Interviewer: The target is a peroxiredoxin family protein from Archaea: MFLFCLLQRLSMAKKMFVKFVSDPAHDRMKSIVGLACAAQAVNDGHDVSVFFAAAGVRLLDPQFLVELESQMGADSTMVHGFMDALLDGADLHCSFGSVKATLGHSEGDGALYVPDDKIAWSGPPGVVALSTASDVQLVY

The starting design is a 90-residue minibinder: VSEEDLLKVVNAFSVAMDKYGGDQLSDEQLERLFSLVRMVLVVAQEQGVSPQKAIQRARRIFKDAFKRARARGSVDLEEEEAAIRRALAQ

Modelled complex:
Amino acid sequence: MFLFCLLQRLSMAKKMFVKFVSDPAHDRMKSIVGLACAAQAVNDGHDVSVFFAAAGVRLLDPQFLVELESQMGADSTMVHGFMDALLDGADLHCSFGSVKATLGHSEGDGALYVPDDKIAWSGPPGVVALSTASDVQLVY
Amino acid sequence: VSEEDLLKVVNAFSVAMDKYGGDQLSDEQLERLFSLVRMVLVVAQEQGVSPQKAIQRARRIFKDAFKRARARGSVDLEEEEAAIRRALAQ
Repeated sequence: MFLFCLLQRLSMAKKMFVKFVSDPAHDRMKSIVGLACAAQAVNDGHDVSVFFAAAGVRLLDPQFLVELESQMGADSTMVHGFMDALLDGADLHCSFGSVKATLGHSEGDGALYVPDDKIAWSGPPGVVALSTASDVQLVY
Repeated sequence: VSEEDLLKVVNAFSVAMDKYGGDQLSDEQLERLFSLVRMVLVVAQEQGVSPQKAIQRARRIFKDAFKRARARGSVDLEEEEAAIRRALAQ
């Protein structure tokens, strides 16, 4: 039990819930800042959960990510770097209805940047559960 | 291996311990698993993997280590080192 108490004194980890709901085609910099901040939270060792909903699911479109990143500079890898950090280090959630409505994809198509089996598919009950369980919430 | 990076890996270790049943392990098992915190960064340095990338992958590395420890009732540091090398090599 000494080690457990020591870890509680040393650890600064927070449970962070990051939501992407805004359309990144409308406000690219908001979405990029959101991805950067979520990735930074992972880089700091926090317990990060990310939820993509509404037009925010466009960040899961591989072609859109290529276009978004190209606007950061000809050789930028920044946006894919943020997404890969979230893929490696965060819990990822998405509204399937949003993917179908916004991107036109069916479940199981394998069309998203993140594999379908690495996504927790959810809706309003999942958003509330994550919100009420989190220490910090960020919305983009 | 910097102190700042170690503390970030401690954060990830603490998260995994909380989520994956660290309270059901003995103090000896927990001490062995905690030695993996430094090992993650040492292996990353040896493989030319950035500390940031190692921290990003640390949660899954520790998740799997806690699950093995619970299933087996023991911690094999040679096996855990090999798993870390695989996880950081992609």

Where do they meet?

Designer: Every structure and binding effect here is computed, not measured. The target offers a hydrophobic N-terminal helix carrying Leu3, Phe4, Leu7 and Leu10, a loop from Ser11 to Ala13, and two acidic stretches, Val42 to Asp47 and Ala85 to Asp91. The binder's helix 1 runs across the site, helix 2 meets the target's N-terminal end, and helix 3 faces target Asn43, Asp88 and Asp91.

Interviewer: Choose one label for R57I: beneficial, detrimental or neutral.

Designer: Binder Arg57, in helix 3, lies against target Asp88 and forms a salt bridge with it. The prediction is strongly detrimental. The mutant cannot be placed reliably on the target, perhaps because isoleucine has neither the reach nor the charge to pair with aspartate.

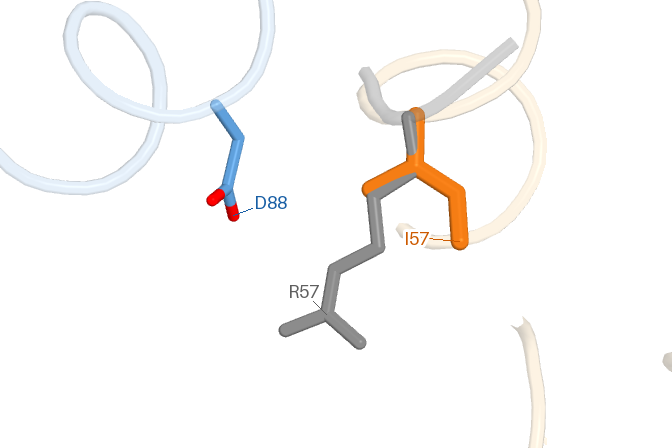
R57I beside target Asp88, with the old side chain gray, the new one orange and the target blue. The close-ups each come from a single predicted structure, whose polar contacts are dashed; the text counts only contacts that most of the models share.

Interviewer: Is K53Y predicted to bind less or more avidly than the starting design?

Designer: Binder Lys53, also in helix 3, only grazes target Asp88. The mutant is predicted to bind far less avidly. Tyrosine adds no real contact, while binder Gln56 shifts from target Val42 and Asn43 to Asp88. The ring may disturb its neighbours, and a positive charge is lost near an acid.

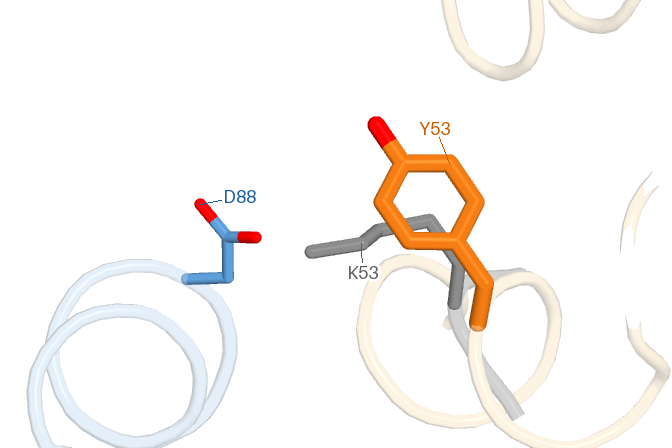
K53Y beside target Asp88.

Interviewer: Summarise the binding consequence of R59M.

Designer: Binder Arg59, in helix 3, hydrogen-bonds to the backbone of target Ala90 and forms a salt bridge with Asp91. Predicted binding is greatly reduced. Methionine finds no lasting contact, and new backbone bonds from binder Arg60 do not compensate. This spot probably needs a positive charge.

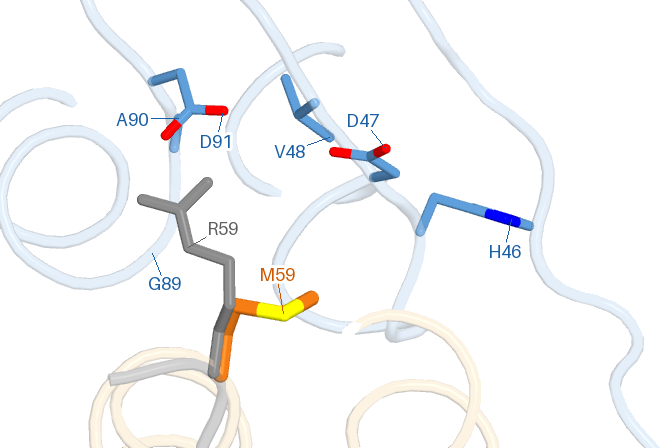
R59M near target Asp47, Gly89, Ala90 and Asp91.

Interviewer: If L7Q is introduced, what happens to binding?

Designer: Binder Leu7, in helix 1, has no stable contact with the target. Predicted binding increases, and this mutant becomes the current lead. Glutamine hydrogen-bonds to the backbone of target Leu10 and rests on Met12, while binder Val10 gains contact with target Leu10. The amide likely supplies a polar anchor that leucine cannot.

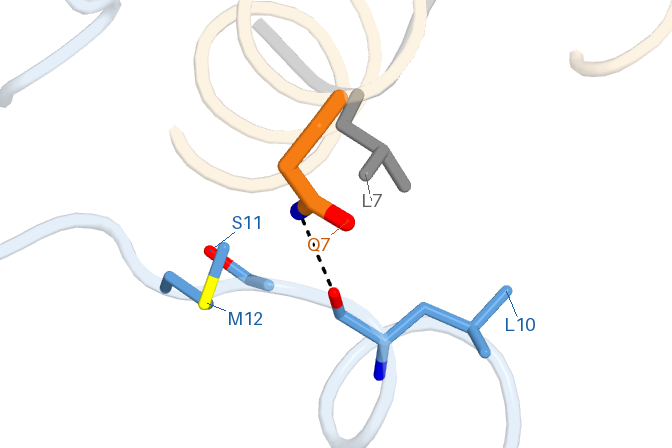
L7Q beside target Leu10, Ser11 and Met12.

Interviewer: Does D27G/F34Y outperform the current lead?

Designer: In helix 2, binder Asp27 hydrogen-bonds to the backbone of target Met1 and Leu3, and binder Phe34 leans on target Leu7. No, it is predicted to underperform badly. Neither replacement holds a contact. Glycine may loosen the helix, and a hydroxyl may suit the hydrophobic patch poorly, but their effects cannot be separated.

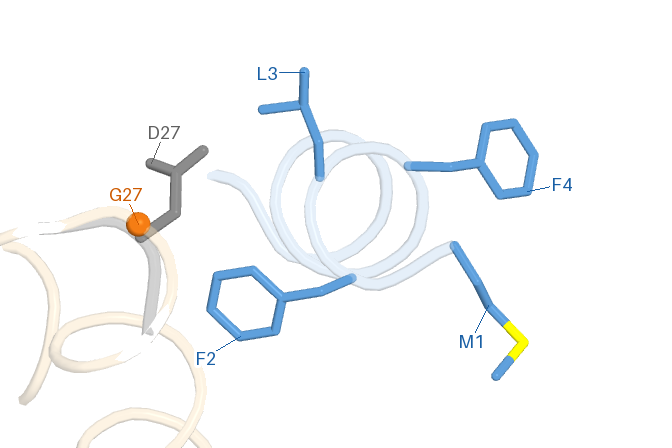
D27G beside target Met1 to Phe4.

Interviewer: Which label fits D27I alone?

Designer: It replaces the same aspartate, with its bonds to the target's N-terminal backbone. Detrimental, by prediction. Isoleucine only brushes target Leu3, and helix 1 loses contacts with target Gln8 and Leu10. A branched hydrophobic side chain may fit poorly at the start of helix 2.

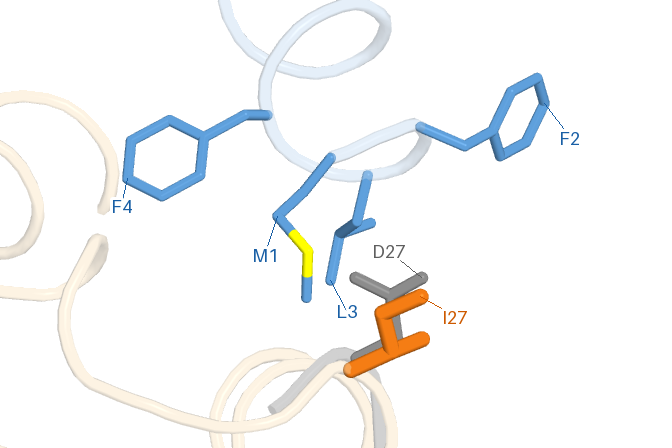
D27I beside target Met1 to Phe4.

Interviewer: Is K8L/R60H expected to bind less or more avidly?

Designer: Binder Lys8, in helix 1, forms a salt bridge with target Asp44, while binder Arg60, in helix 3, sits near the like charge of target Lys118. Far less avidly, the prediction says. Histidine bonds to the backbone of target Asp88, and leucine still touches Asp44 but cannot pair with its charge. That loss may outweigh the gains, though neither change is isolated.

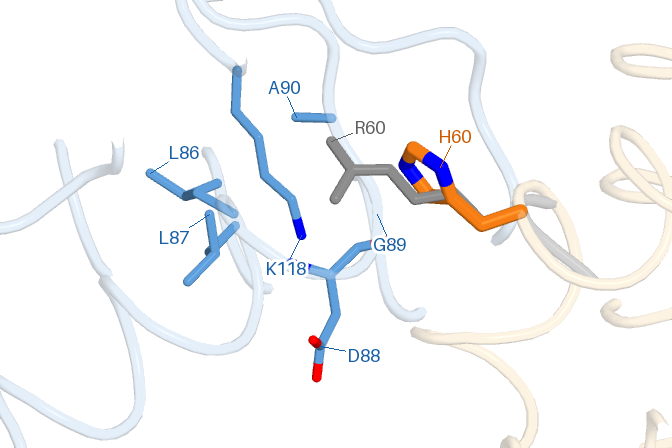
R60H near target Asp88 and Lys118.

Interviewer: What is the consequence of L25Y/Q56F?

Designer: Binder Leu25, in a loop, skims target Met1. Binder Gln56, in helix 3, touches target Val42 and Ala85 and hydrogen-bonds to Asn43. Computed binding is sharply reduced. Tyrosine has no steady partner, and phenylalanine lies against target Asp88 instead. Losing the amide's hydrogen bond plausibly contributes.

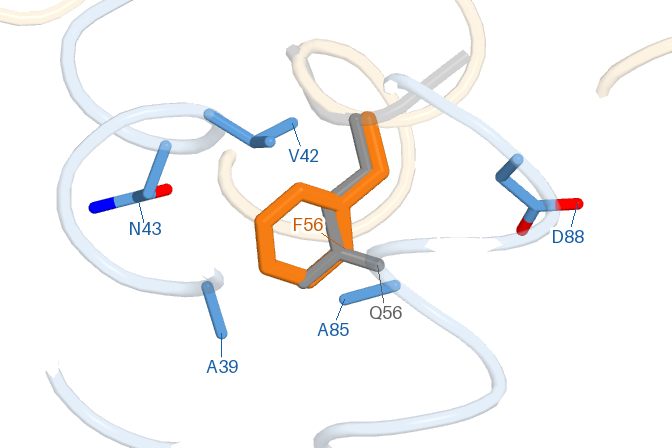
Q56F near target Val42, Asn43, Ala85 and Asp88.

Interviewer: What happens with K8Y/V15N/M17L?

Designer: Along helix 1, binder Lys8 pairs with target Asp44, binder Val15 touches target Asp47, and binder Met17 covers target Phe4, Leu7 and Gln8. Predicted binding decreases steeply. No dependable complex emerges, so contacts cannot show which change is responsible.

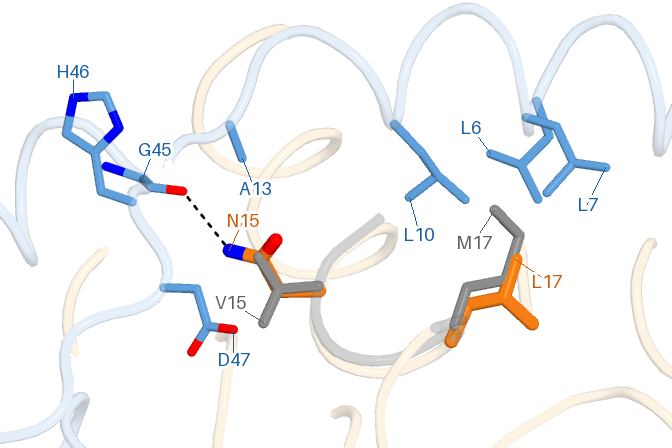
V15N/M17L near target Leu7, Leu10 and Asp47.

Interviewer: Does M17T/L30Y/I55N outperform the current lead?

Designer: Binder Met17 and, from helix 2, Leu30 share the hydrophobic patch around target Phe4. Binder Ile55, in helix 3, touches target Asn43. No, it is predicted to fall far short. Again there is no reliable bound arrangement. Making three hydrophobic positions more polar may weaken both the interface and the binder's fold.

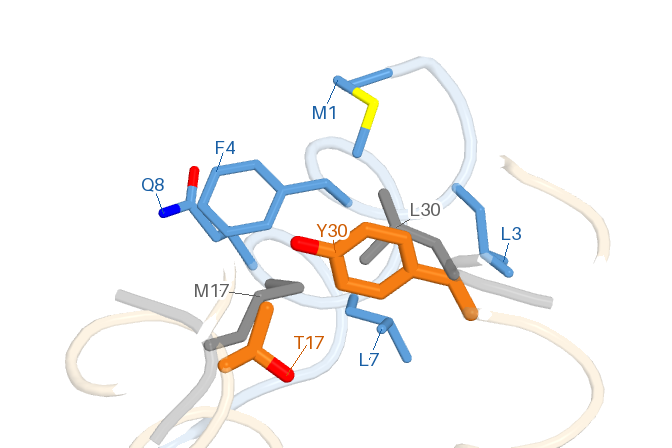
M17T/L30Y near target Leu3, Phe4, Leu7 and Gln8.

Interviewer: Is A12V/I55V beneficial, detrimental or neutral?

Designer: Binder Ala12, in helix 1, hardly reaches target Gly45, and binder Ile55 rests on target Asn43. The pair is predicted to be beneficial and joins the current lead. Binder Val12 now sits against target Gly45, while binder Val55 keeps the old contact and Gln52 gains a hydrogen bond to target Asn43. Valine may fill the space beside the glycine, though either change could account for the gain.

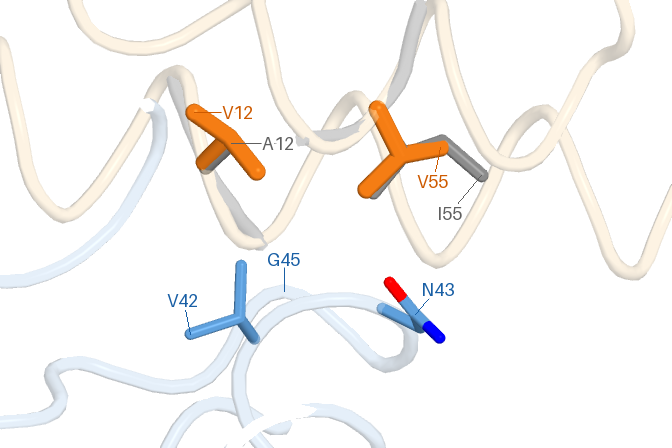
A12V/I55V beside target Val42, Asn43 and Gly45.

Interviewer: Is V12R/S14Q/L30Y predicted to bind less or more avidly?

Designer: Binder Val12 touches target Gly45, nearby binder Ser14 skims target Leu7, Gln8 and Ser11, and binder Leu30 covers target Leu3 and Phe4. Less avidly, as modelled. Arginine bonds to the backbone of target His46 and Gly89, and glutamine meets target Ser11, but tyrosine loses leucine's contacts. The lost hydrophobic packing may outweigh the new bonds.

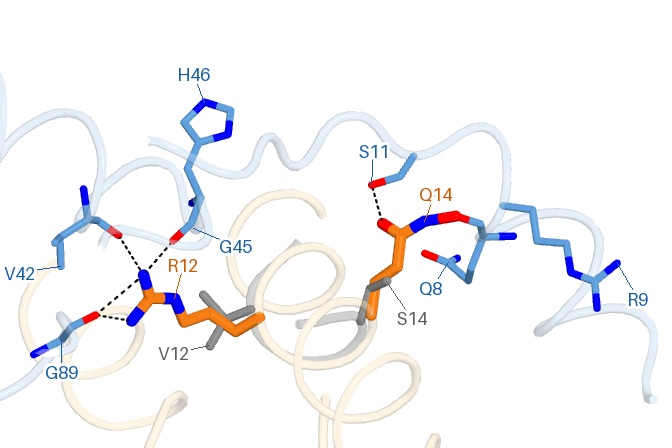
V12R/S14Q near target Ser11, Gly45, His46 and Gly89.

Interviewer: Summarise the effect of M39R/Q47L/K67E.

Designer: Binder Met39 and Gln47, in helix 2, and Lys67, in helix 3, make no lasting target contact. Predicted binding is essentially unaltered, and the changes are not kept. Their replacements make none either, which probably explains the tolerance.

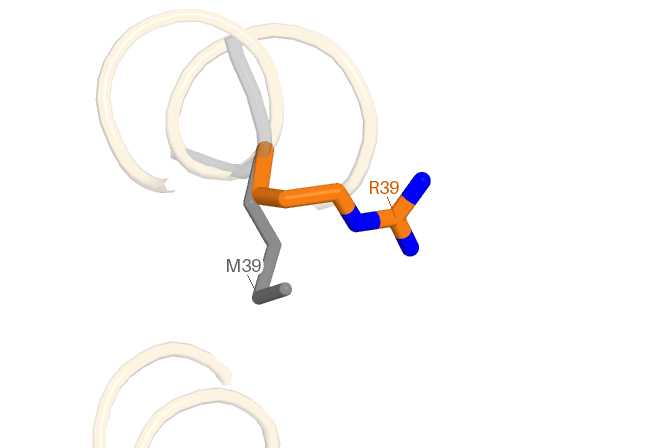
M39R, with no target residue close enough to be drawn.

Interviewer: If V10F/V12L/Q56F goes in, what happens?

Designer: Binder Val10 and Val12 touch target Leu10 and Gly45 respectively, and binder Gln56 bonds to target Asn43. Expected binding decreases greatly. Both rings touch more of the target and leucine stays on Gly45, yet binder Gln7, Asn11 and Gln52 each lose a hydrogen bond, as does position 56. The added bulk may push polar partners apart.

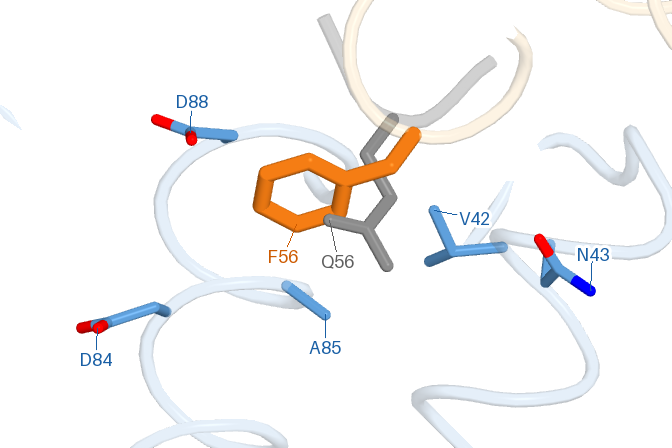
Q56F near target Asn43, Asp84, Ala85 and Asp88.

Interviewer: Does N11D/F13H/L30A outperform the current lead?

Designer: Binder Asn11, in helix 1, bonds to the backbone of target Met12 and Asp44. Binder Phe13 grazes target Leu7, and binder Leu30 covers target Leu3 and Phe4. No, it underperforms by a wide predicted margin. Aspartate gains a bond to target Ser11 but loses the one to Asp44, histidine has no steady contact, and alanine reaches only Phe4. Charge repulsion and thinner packing may both contribute.

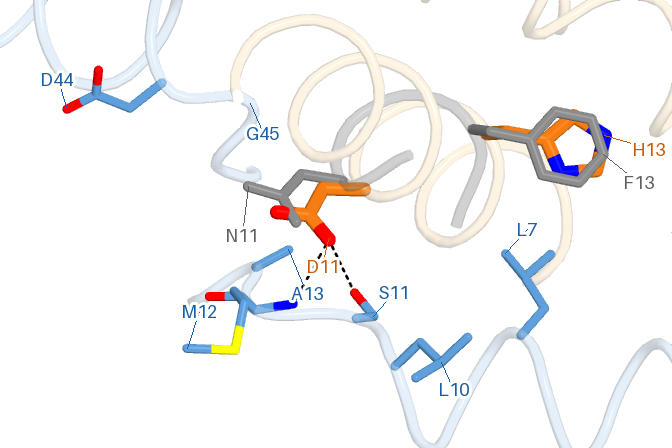
N11D/F13H near target Leu7, Ser11, Met12 and Asp44.

Interviewer: Choose a label for K8R/N11R/V55T.

Designer: Binder Lys8 touches target Asp44, binder Asn11 links two stretches of target backbone, and binder Val55 meets target Asn43. Detrimental, in the prediction. Binder Arg8 forms a salt bridge with target Asp44, and threonine keeps valine's contact. However, binder Arg11 bonds to target Ser11 in place of Met12, and binder Gln7 loses its hold. Position 11 may have too little room for arginine.

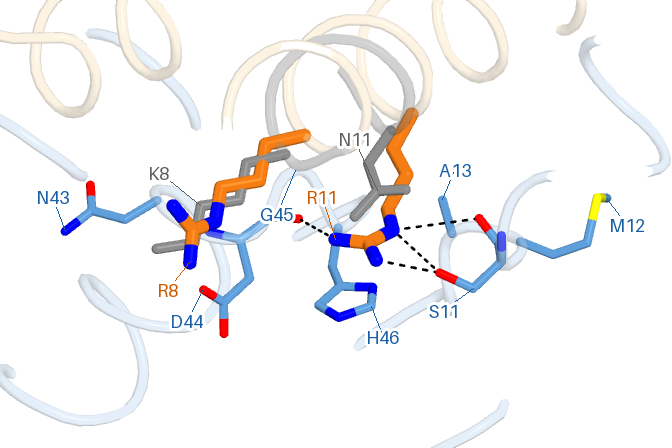
K8R/N11R near target Ser11, Met12, Asp44 and Gly45.

Interviewer: Is Q7I expected to bind less or more avidly?

Designer: Binder Gln7 bonds to the backbone of target Leu10 and rests on Met12. The mutant is predicted to bind less avidly. Isoleucine scarcely reaches Met12, and binder Val10 parts from target Leu10. With both leucine and isoleucine trailing glutamine, the hydrogen bond is the likely advantage.

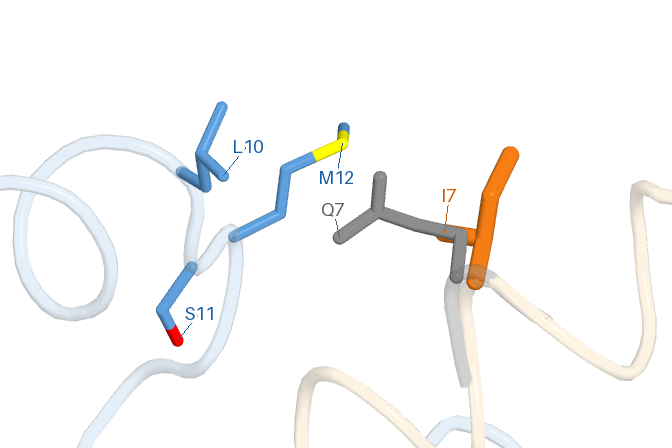
Q7I beside target Leu10, Ser11 and Met12.

Interviewer: Summarise the consequence of D27S.

Designer: In the current lead, binder Asp27 touches target Leu3 and bonds to its backbone. Computed binding is about the same, and aspartate stays. Serine only brushes target Met1 and Leu3, so that bond appears dispensable. Given the isoleucine result, being small and polar may matter more here.

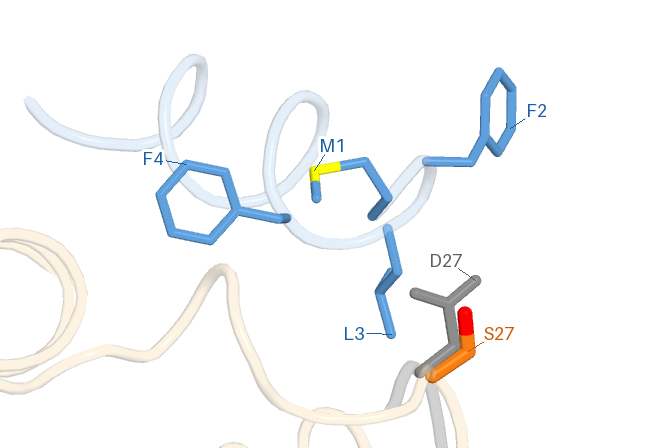
D27S beside target Met1 to Phe4.

Interviewer: What happens to binding with Q45E/Q47L/R59K?

Designer: Binder Gln45 and Gln47, in helix 2, have no stable target contact. Binder Arg59 now bonds to the backbone of target Gly89 and pairs with Asp91. Predicted binding increases, and all three changes are kept. Lysine preserves the salt bridge, lies against target Gly89 and Ala90, and bonds to the Ala90 backbone. The other two stay off the interface, so a snugger lysine is a plausible explanation, although it is never tried alone.

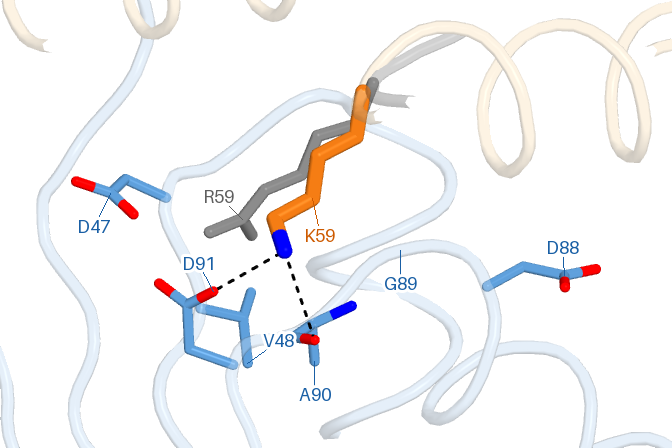
R59K near target Gly89, Ala90 and Asp91.

Interviewer: Which design is best overall?

Designer: The one carrying L7Q/A12V/Q45E/Q47L/I55V/R59K, which has a confidently modelled interface and is predicted to bind far better than the start: VSEEDLQKVVNVFSVAMDKYGGDQLSDEQLERLFSLVRMVLVVAEELGVSPQKAVQRAKRIFKDAFKRARARGSVDLEEEEAAIRRALAQ

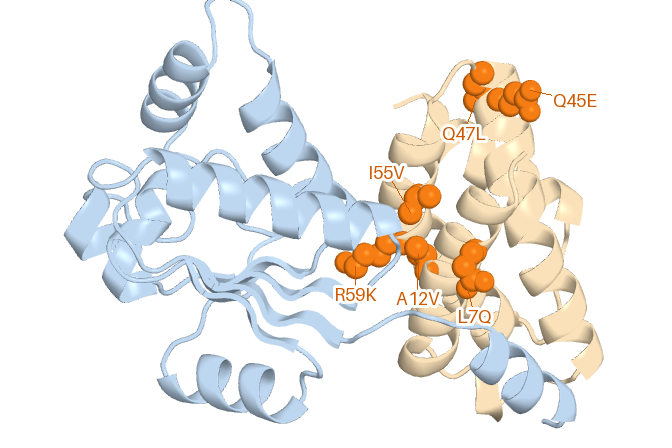
The final complex, with the target pale blue, the binder pale orange and the side chains that differ from the start as orange spheres.

Interviewer: What does this target want from a binder?

Designer: The predictions favor positive charges facing the target's acids: binder Lys53 and Arg57 at target Asp88, binder Lys59 at target Asp91, and binder Lys19 at target Asp47 and Asp91. They favor amides at binder positions 7 and 11 to bond with the target backbone, and at 56 to bond with target Asn43. Binder Met17, Leu30 and Phe34 cover the target's hydrophobic helix, valines suit binder positions 10, 12 and 55, and position 27 accepts aspartate or serine.

They disfavor replacing those charges or amides with hydrophobic groups, making the hydrophobic patch more polar, and crowding the hydrogen bonds with large rings. The evidence is firmest at binder positions 7, 27, 53, 57 and 59, where changes appear singly. Elsewhere it rests on combined changes or on modelled contacts alone.